Q: The target is a thioredoxin family protein from Pseudomonadota: MLCFNSLAESDFHHELAASTGPVLVMFGAPGCGTCRKVEKLLPQAVAGLVTGLYKVDVQQSMGLARAYEVFHLPALFLFVDGRYHAAIESEVTAVKMQQALEQALAAPPQDEP

The starting antibody, with heavy (HC) and light (LC) chains each numbered sequentially, is: VH: EVQLQQSGAELVKPGASVKLSCTASGFPITEVFLHWVKQRPEKGLEWIGRILPALGRTKYDPKFQDKATITADTSSNTAYLQLSSLTSEDTAVYYCAGYGLTFKVYWGQGTTLTVSS VL: DIQMTQSPASLSASVGETVTITCRASGNIAYRLAWYQQKQGKSPQLLVYNADELADGVPSRFSGSGSGTQYSLKINSLQPEDFGSYYCQHTGLNLSTFGGGTKLEIK

Computed backbone of the complex, before any changes:
């Protein structure tokens, strides 16, 4: 079962550079109801599709939120082999996440924000 | 007191350019995404684009790509909307809106632009 | 580009009634939808974000719902201060689009 690993400004780049395969990074905040729903649903929805899950608390890591141009919470970003690949905008169900991740992985990496 | 204060009404002739301003007080403009919205009665609200003042990065609706230029000056805590090659279709109220990450949204009071010969 | 179709364009109702306003997106917007109220001569005010999250200070008689391409704003037990215009907004990562609006008038 996938579990979220917390990242902050101090370890974000180091931890992601060490990751392999497709991983998802969620930017969220404690006071965000949708963030809590997504955090609860995402591990099951992407089981077998990604090798890791990470979360960033934007209130504790404002510089990261700015760097990734995080507009609304939650925001989901796909990294592949430690490199930014795509922003993911999908409902958090197994079918929808599979479709979104397959489409993103079939396309070339987007420019990092 | 937190607010966005917009510049006053403008009356301009077709073909001219205009630069509208939106100044934040009570918070740094770098804490929000700053959006511009056009409103004509028949068309409702139209999103023009936005800037992230902390990084100076912009996004525009394709309809406004060649019409609008959004800038920000963090030292004066002010964002700007420049509209070029004005026509009667540009007559509208223009709002600025600041979107914070915690879903706080601050709206300016609106600036009326009238393009008339 | 996502198009937002809002309905009805206008609606008449009495104080105490319950009304529902709808927005349909031309493609899946994955809950990234906000609702605004705009009273005559005033700026818009946020009511709901992320489809169903009530903004601070907004009365609980307002509620949002929906997923995929279809979203609704429900106003229970209308009060005199609820009359005005309502807009949905797709709050996408790169682009944003408003619906055409709904004018809610007193019957």
């Amino acid at each position: 079962m996938l579990c979220f690993n917390s990242l902050a400004e101090s370890d974000f780049h180091h931890e992601l550079a060490a990751s392999t395969g497709p991983v998802l990074v969620m930017f969220g905040a404690p006071g965000c109801g949708t963030c809590r729903k997504v955090e609860k649903l995402l591990p099951q929805a992407v089981a077998g599709l990604v090798t890791g899950l990470y979360k960033v608390d934007v209130q504790q890591s404002m510089g990261l939120a700015r760097a990734y141009e995080v507009f609304h919470l939650p925001a989901l970003f796909l990294f592949v082999d430690g490199r930014y690949h795509a922003a993911i905008e999908s409902e958090v169900t197994a079918v929808k996440m599979q479709q979104a991740l397959e489409q993103a992985l079939a396309a070339p990496p987007q420019d990092e924000p | 007191e937190v607010q966005l204060q917009q510049s006053g009404a403008e009356l301009v002739k077709p073909g001219a350019s205009v630069k509208l301003s939106c100044t934040a007080s009570g918070f740094p403009i770098t804490e929000v995404f700053l959006h511009w919205v056009k409103q004509r009665p028949e068309k409702g609200l139209e999103w023009i684009g936005r800037i992230l003042p902390a990084l100076g990065r912009t996004k525009y609706d394709p309809k406004f790509q060649d019409k609008a230029t959004i800038t920000a000056d963090t030292s004066s805590n002010t964002a700007y909307l420049q509209l070029s090659s004005l026509t009667s279709e540009d007559t509208a109220v223009y709002y600025c809106a600041g979107y914070g990450l915690t879903f706080k949204v601050y709206w300016g009071q609106g600036t009326t632009l009238t393009v008339s010969s | 580009d996502i198009q937002m179709t809002q309905s009805p364009a206008s609606l008449s109702a009495s104080v105490g009634e319950t009304v529902t306003i709808t927005c349909r997106a031309s493609g899946n917007i994955a809950y990234r939808l906000a609702w605004y109220q705009q009273k005559q001569g005033k700026s818009p005010q946020l009511l709901v974000y992320n489809a169903d999250e009530l903004a601070d200070g907004v009365p609980s008689r307002f509620s949002g719902s929906g997923s995929g391409t279809q979203y609704s704003l429900k106003i229970n037990s209308l009060q005199p201060e609820d009359f005005g215009s309502y807009y949905c907004q797709h709050t996408g990562l790169n682009l944003s689009t408003f619906g055409g609006g709904t004018k809610l008038e007193i019957k």

A: Every structure and binding effect discussed here is predicted by computation, not measured in a laboratory.

Q: The first design puts asparagine in place of HC Phe103, which rests against target His72 and Leu73, and lysine in place of LC Asn94, which has no stable contact. Help, hindrance or neither?

A: A predicted help, making this the incumbent. HC Asn103 hydrogen-bonds to the target's Leu73 backbone, while LC Lys94 stays unengaged. An amide may suit that exposed backbone better than a ring, though neither mutation is tested alone.

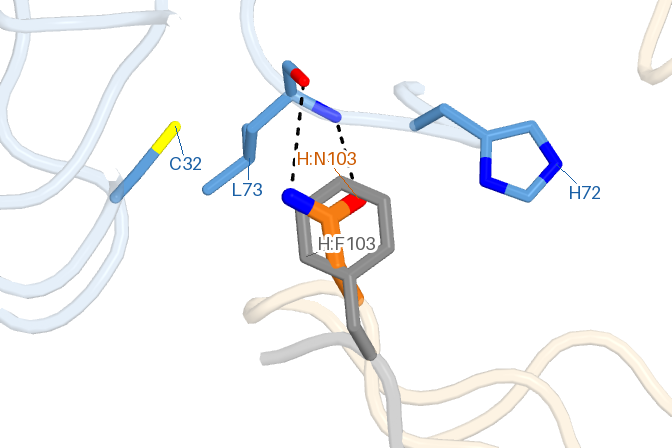
Asparagine (orange) in place of HC Phe103 (gray), near target Cys32, His72 and Leu73 (blue). The close-ups each come from a single predicted structure, whose polar contacts are dashed; only those that persist from model to model count as bonds in the text.

Q: LC Leu93 lies against target Glu89 and bonds to it through the backbone. Does tyrosine in its place favour binding?

A: It favours predicted binding and is kept. The backbone bond survives, the ring meets target Phe77 and Ala87, and a hydrogen bond reaches the target's Tyr68 backbone. The larger side chain probably covers a hydrophobic patch that leucine misses.

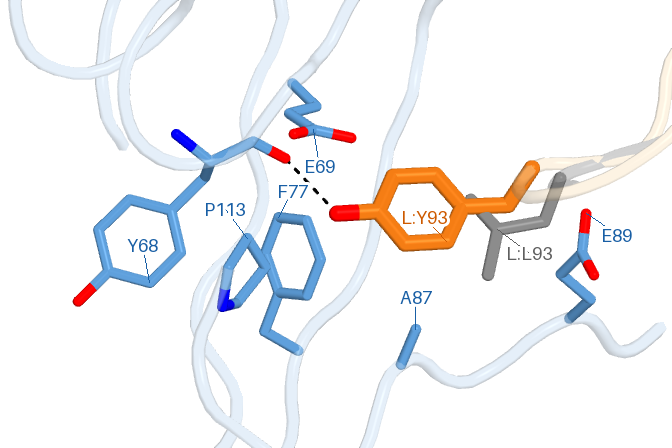
Tyrosine in place of LC Leu93, near target Tyr68, Phe77, Ala87 and Glu89.

Q: Characterise valine in place of HC Leu101, which grazes target Val70 and Phe71, with proline in place of LC Glu53, which bonds to target Thr34 and Lys37.

A: Greatly impaired predicted binding, so the incumbent stands. No reliable complex emerges. Proline cannot supply glutamate's salt bridge, but either mutation could be responsible.

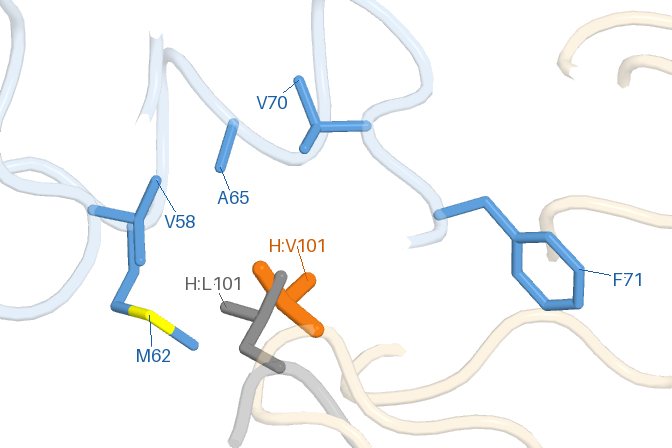
Valine in place of HC Leu101, near target Val58, Met62, Val70 and Phe71.

Q: How does binding fare with asparagine in place of HC Glu31, which brushes target Arg66, and histidine in place of LC Tyr93, which covers target Phe77 and Ala87?

A: Probably far worse, by the predictions. HC Asn31 hydrogen-bonds to target Arg66, but LC His93 keeps only the backbone bond to target Glu89. Uncovering the hydrophobic patch is a plausible cause.

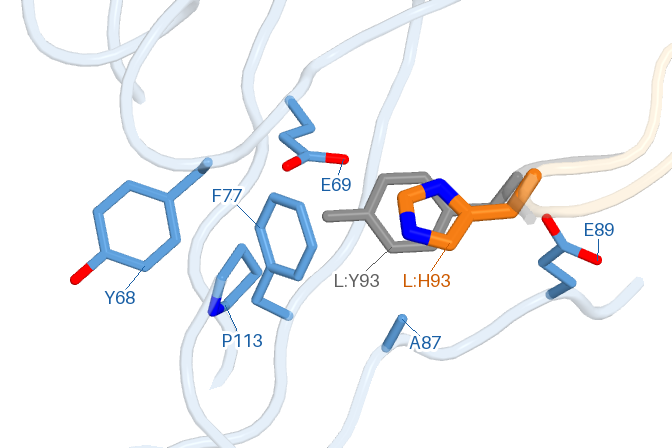
Histidine in place of LC Tyr93, near target Tyr68, Phe77, Ala87 and Glu89.

Q: HC Arg57 forms a salt bridge with target Glu69, and LC Asn28 hydrogen-bonds to target Glu91. What is your verdict on tyrosine and lysine in their respective places?

A: A large predicted hindrance. The antibody has no dependable placement. Removing the positive charge beside target Glu69 may matter, although the effects cannot be separated.

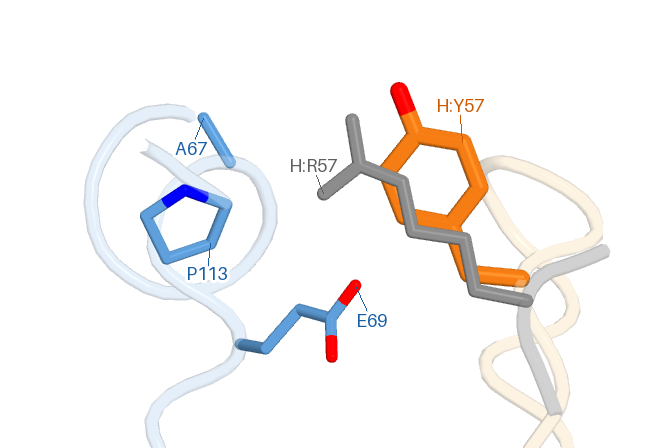
Tyrosine in place of HC Arg57, near target Ala67, Glu69 and Pro113.

Q: Comment on asparagine in place of HC Tyr99, which contacts target His72, with isoleucine in place of HC Thr102, which skims target Gln59.

A: Predicted binding is neither favoured nor disfavoured, so the incumbent stays. HC Asn99 bonds to the target's Phe71 backbone and HC Ile102 meets target Ala29 and Gln59, but LC Arg32 loses its bond to the target's Pro74 backbone. Gains and losses may cancel.

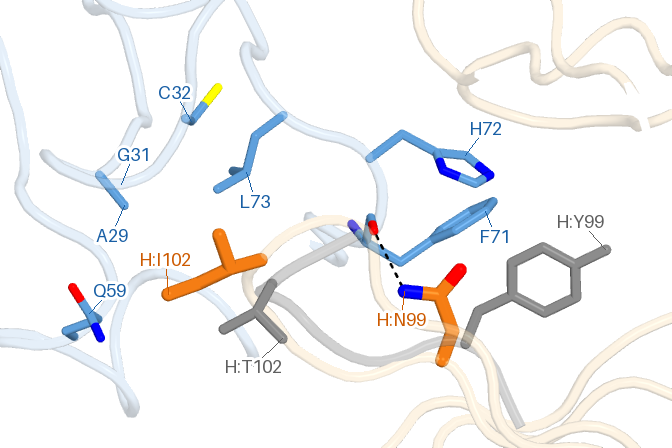
Asparagine in place of HC Tyr99 and isoleucine in place of HC Thr102, near target Ala29, Gln59, Phe71 and His72.

Q: HC Phe33 spans target Glu69, Val70 and Phe71. Characterise the outcome of proline in its place.

A: Impaired binding is predicted. Proline reaches only target Phe71, and its small ring probably covers too little of this loop.

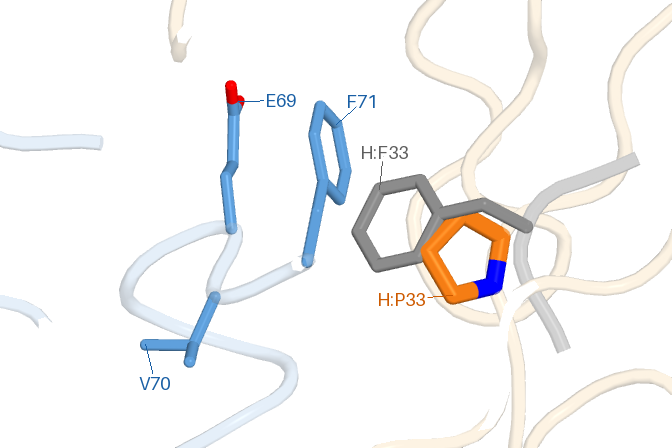
Proline in place of HC Phe33, near target Glu69, Val70 and Phe71.

Q: After aspartate in place of HC Gly100, which only just reaches target Phe71, how well does the antibody bind?

A: About as well as before, as modelled, and the mutation is set aside. Neighbouring HC Leu101 settles against target Phe71, but the aspartate itself finds no charged partner on the target.

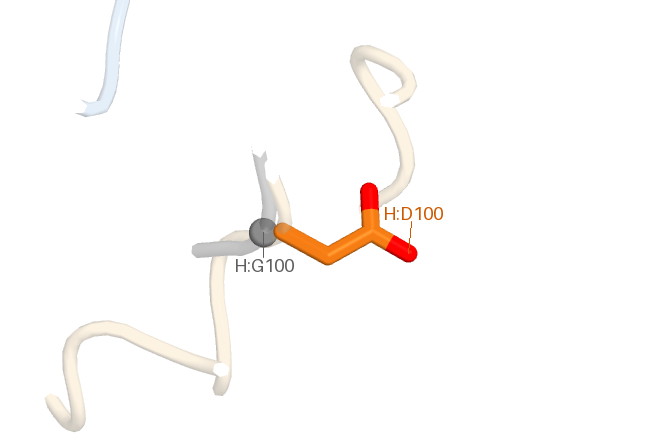
Aspartate in place of HC Gly100, with no target residue close enough to draw.

Q: Next comes arginine in place of both HC Leu55, which grazes target Arg66 and Ala67, and LC Asn50, which hydrogen-bonds to target Thr34 and the Leu73 backbone. Help, hindrance or neither?

A: A severe hindrance in the predictions, which settle on no trustworthy arrangement. Repulsion from target Arg66 or crowding around target Thr34 could each explain it.

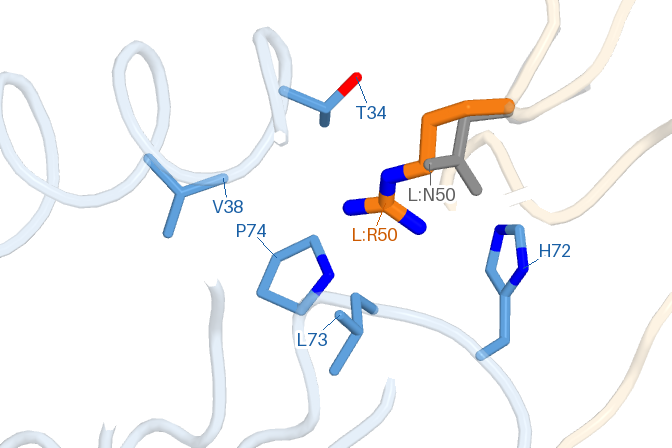
Arginine in place of LC Asn50, near target Thr34, His72, Leu73 and Pro74.

Q: Does aspartate in place of HC Gly100, still at the edge of target Phe71, favour binding alongside isoleucine in place of LC Thr91, which touches target His72?

A: The pair favours predicted binding and joins the incumbent. LC Ile91 contacts both target Phe71 and His72, and HC Asn103 gains a bond to the latter, though LC Tyr93 loses two hydrogen bonds. Since aspartate alone changes little, isoleucine's larger nonpolar surface likely drives the gain.

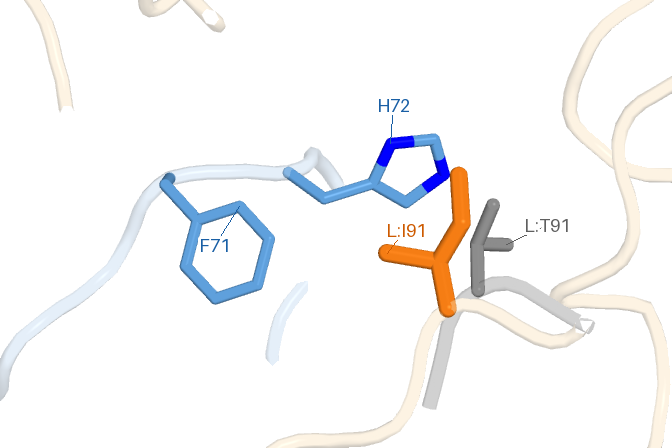
Isoleucine in place of LC Thr91, near target Phe71 and His72.

Q: Characterise proline in place of HC Phe33, over target Glu69 to Phe71, with phenylalanine in place of LC Tyr31, against target Thr34, Val38 and Pro74.

A: Sharply impaired predicted binding. Proline again holds only target Phe71, LC Phe31 loses target Val38, and HC Lys59 loses its salt bridge to target Glu69. Proline is unfavourable alone on an earlier incumbent, and removing the hydroxyl may add to the cost.

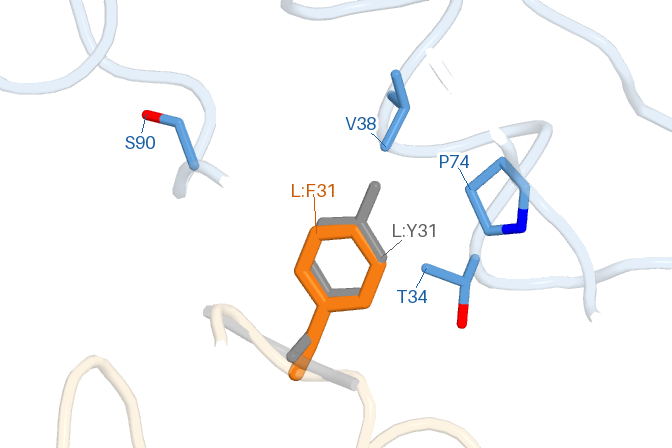
Phenylalanine in place of LC Tyr31, near target Thr34, Val38 and Pro74.

Q: And how well does it bind with tryptophan in place of HC Phe33, over that same loop?

A: Much as before, by prediction, so phenylalanine stays. Tryptophan extends to target Ala65 and Arg66 and hydrogen-bonds to target Glu69. However, the HC Lys59 salt bridge disappears and HC Leu101 shifts off target Val70 and Phe71, perhaps offsetting the extra coverage.

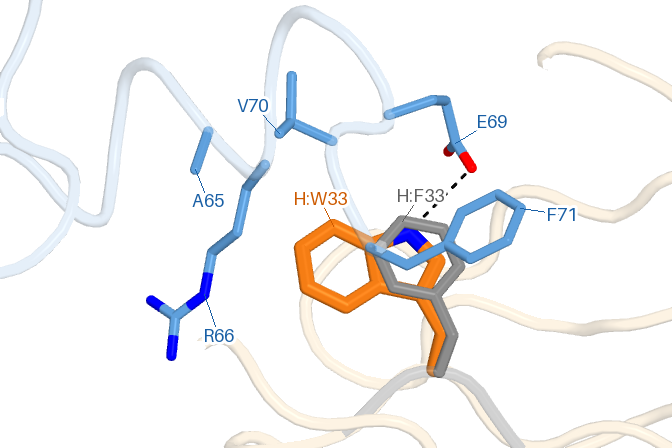
Tryptophan in place of HC Phe33, near target Ala65, Arg66, Glu69, Val70 and Phe71.

Q: What is your verdict on proline in place of HC Leu101, against target Val58, Val70 and Phe71, with valine in place of LC Ala51, which lacks a lasting contact?

A: A predicted help, and both are carried forward. HC Pro101 sits on target Val58 and Met62, while LC Val51 remains unengaged. LC Arg32 and LC Glu53 lose salt bridges, so contacts do not readily explain the gain. Proline may stiffen its loop, but its contribution is not isolated.

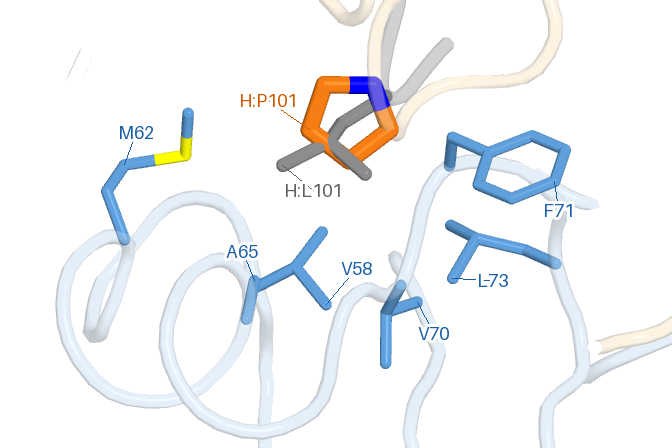
Proline in place of HC Leu101, near target Val58, Met62, Val70 and Phe71.

Q: Comment on glutamine in place of both HC Phe33, covering target Glu69 to Phe71, and LC Arg32, contacting target His72, Pro74 and Glu89.

A: This disfavours computed binding. HC Gln33 retains only target Phe71, and LC Gln32 hardly reaches the target. Losing aromatic coverage and arginine's reach may both contribute.

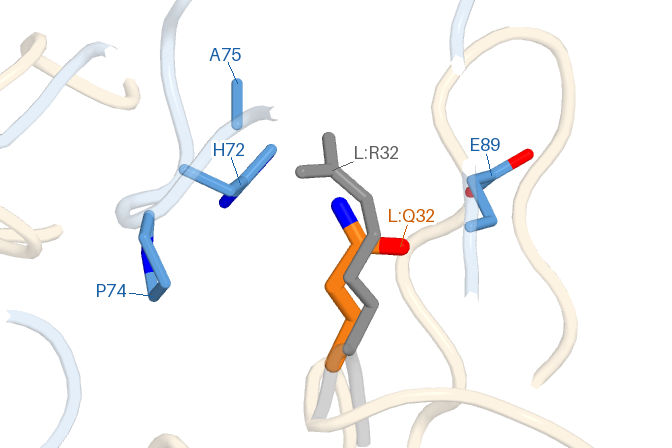
Glutamine in place of LC Arg32, near target His72, Pro74 and Glu89.

Q: Characterise asparagine in place of HC Leu52, beside target Arg66, with methionine in place of HC Thr102, beside target Gln59.

A: Essentially unchanged predicted binding, and neither is kept. HC Asn52 hydrogen-bonds to target Glu69 and the Arg66 backbone, and HC Met102 adds target Ala29. The new bonds may merely replace bonds to water.

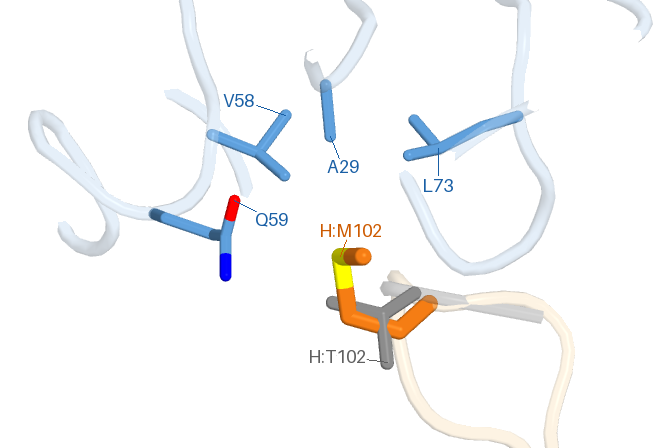
Methionine in place of HC Thr102, near target Ala29, Val58 and Gln59.

Q: LC Ala30 lies along target Glu89 to Glu91, and LC His90 hydrogen-bonds to target Glu89. How does binding fare with histidine and tyrosine in their respective places?

A: Less well, according to the predictions. LC Tyr90 preserves its bond, but LC His30 trades a backbone bond to target Glu89 for a bond to the Glu91 backbone, and LC Tyr93 slips off target Glu89. The added bulk may disturb a close fit.

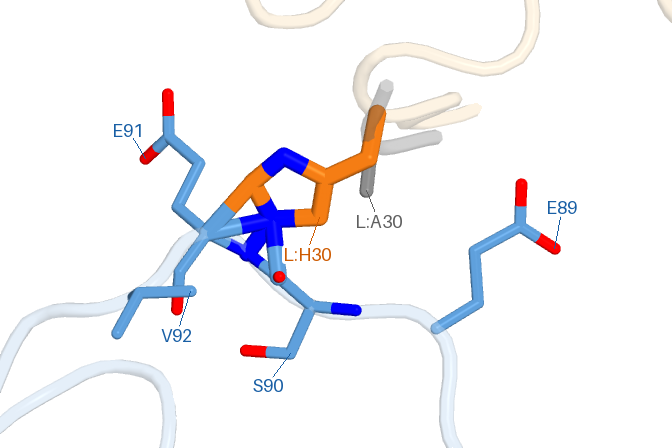
Histidine in place of LC Ala30, near target Glu89, Ser90 and Glu91.

Q: Consider arginine in place of both HC Tyr99, against target Phe71, and LC Tyr31, against target Thr34, Val38 and Val92. Help, hindrance or neither?

A: A predicted hindrance. HC Arg99 keeps target Phe71 and bonds to His72, but LC Arg31 abandons its patch for target Glu91, and LC Ala30 loses its backbone bond. That largely nonpolar patch probably prefers a ring.

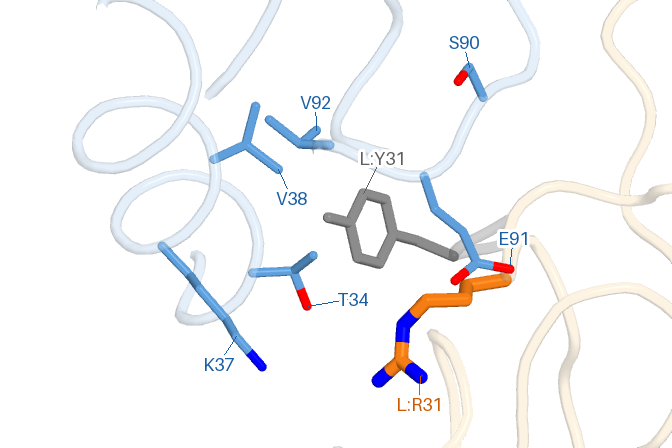
Arginine in place of LC Tyr31, near target Thr34, Val38, Glu91 and Val92.

Q: Which design is best overall?

A: The incumbent with HC Asp100, Pro101 and Asn103 and LC Val51, Ile91, Tyr93 and Lys94. Its modelled interface is confident, and its predicted binding far better than at the start: VH: EVQLQQSGAELVKPGASVKLSCTASGFPITEVFLHWVKQRPEKGLEWIGRILPALGRTKYDPKFQDKATITADTSSNTAYLQLSSLTSEDTAVYYCAGYDPTNKVYWGQGTTLTVSS VL: DIQMTQSPASLSASVGETVTITCRASGNIAYRLAWYQQKQGKSPQLLVYNVDELADGVPSRFSGSGSGTQYSLKINSLQPEDFGSYYCQHIGYKLSTFGGGTKLEIK

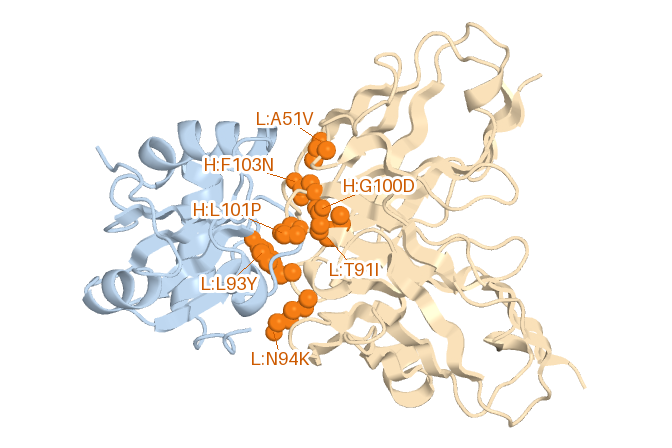
The final complex, with the target pale blue, the antibody pale orange and mutated side chains as orange spheres.

Q: What does this target want from a binder?

A: The predictions favour nonpolar cover on its Glu69 to His72 loop, from an aromatic HC Phe33 and from LC Ile91, and a large ring, LC Tyr93, over target Phe77 and Ala87. Less firmly, because the mutations come in pairs, they favour LC Tyr31 on target Val38, compact HC Pro101 by target Val58 and Met62, and small LC Ala30 beside target Glu89.

Around these, the favoured design places positive HC Arg50, Arg57 and Lys59 at target Glu69, the amides of HC Asn103 and LC Asn50 at the target's Leu73 backbone, LC Arg32 at the target's Pro74 backbone, and LC Glu53 at target Thr34. The predictions argue against shrinking the key aromatics, swapping out the polar anchors or crowding the target's Glu89 loop, and extra contacts alone do not guarantee a gain.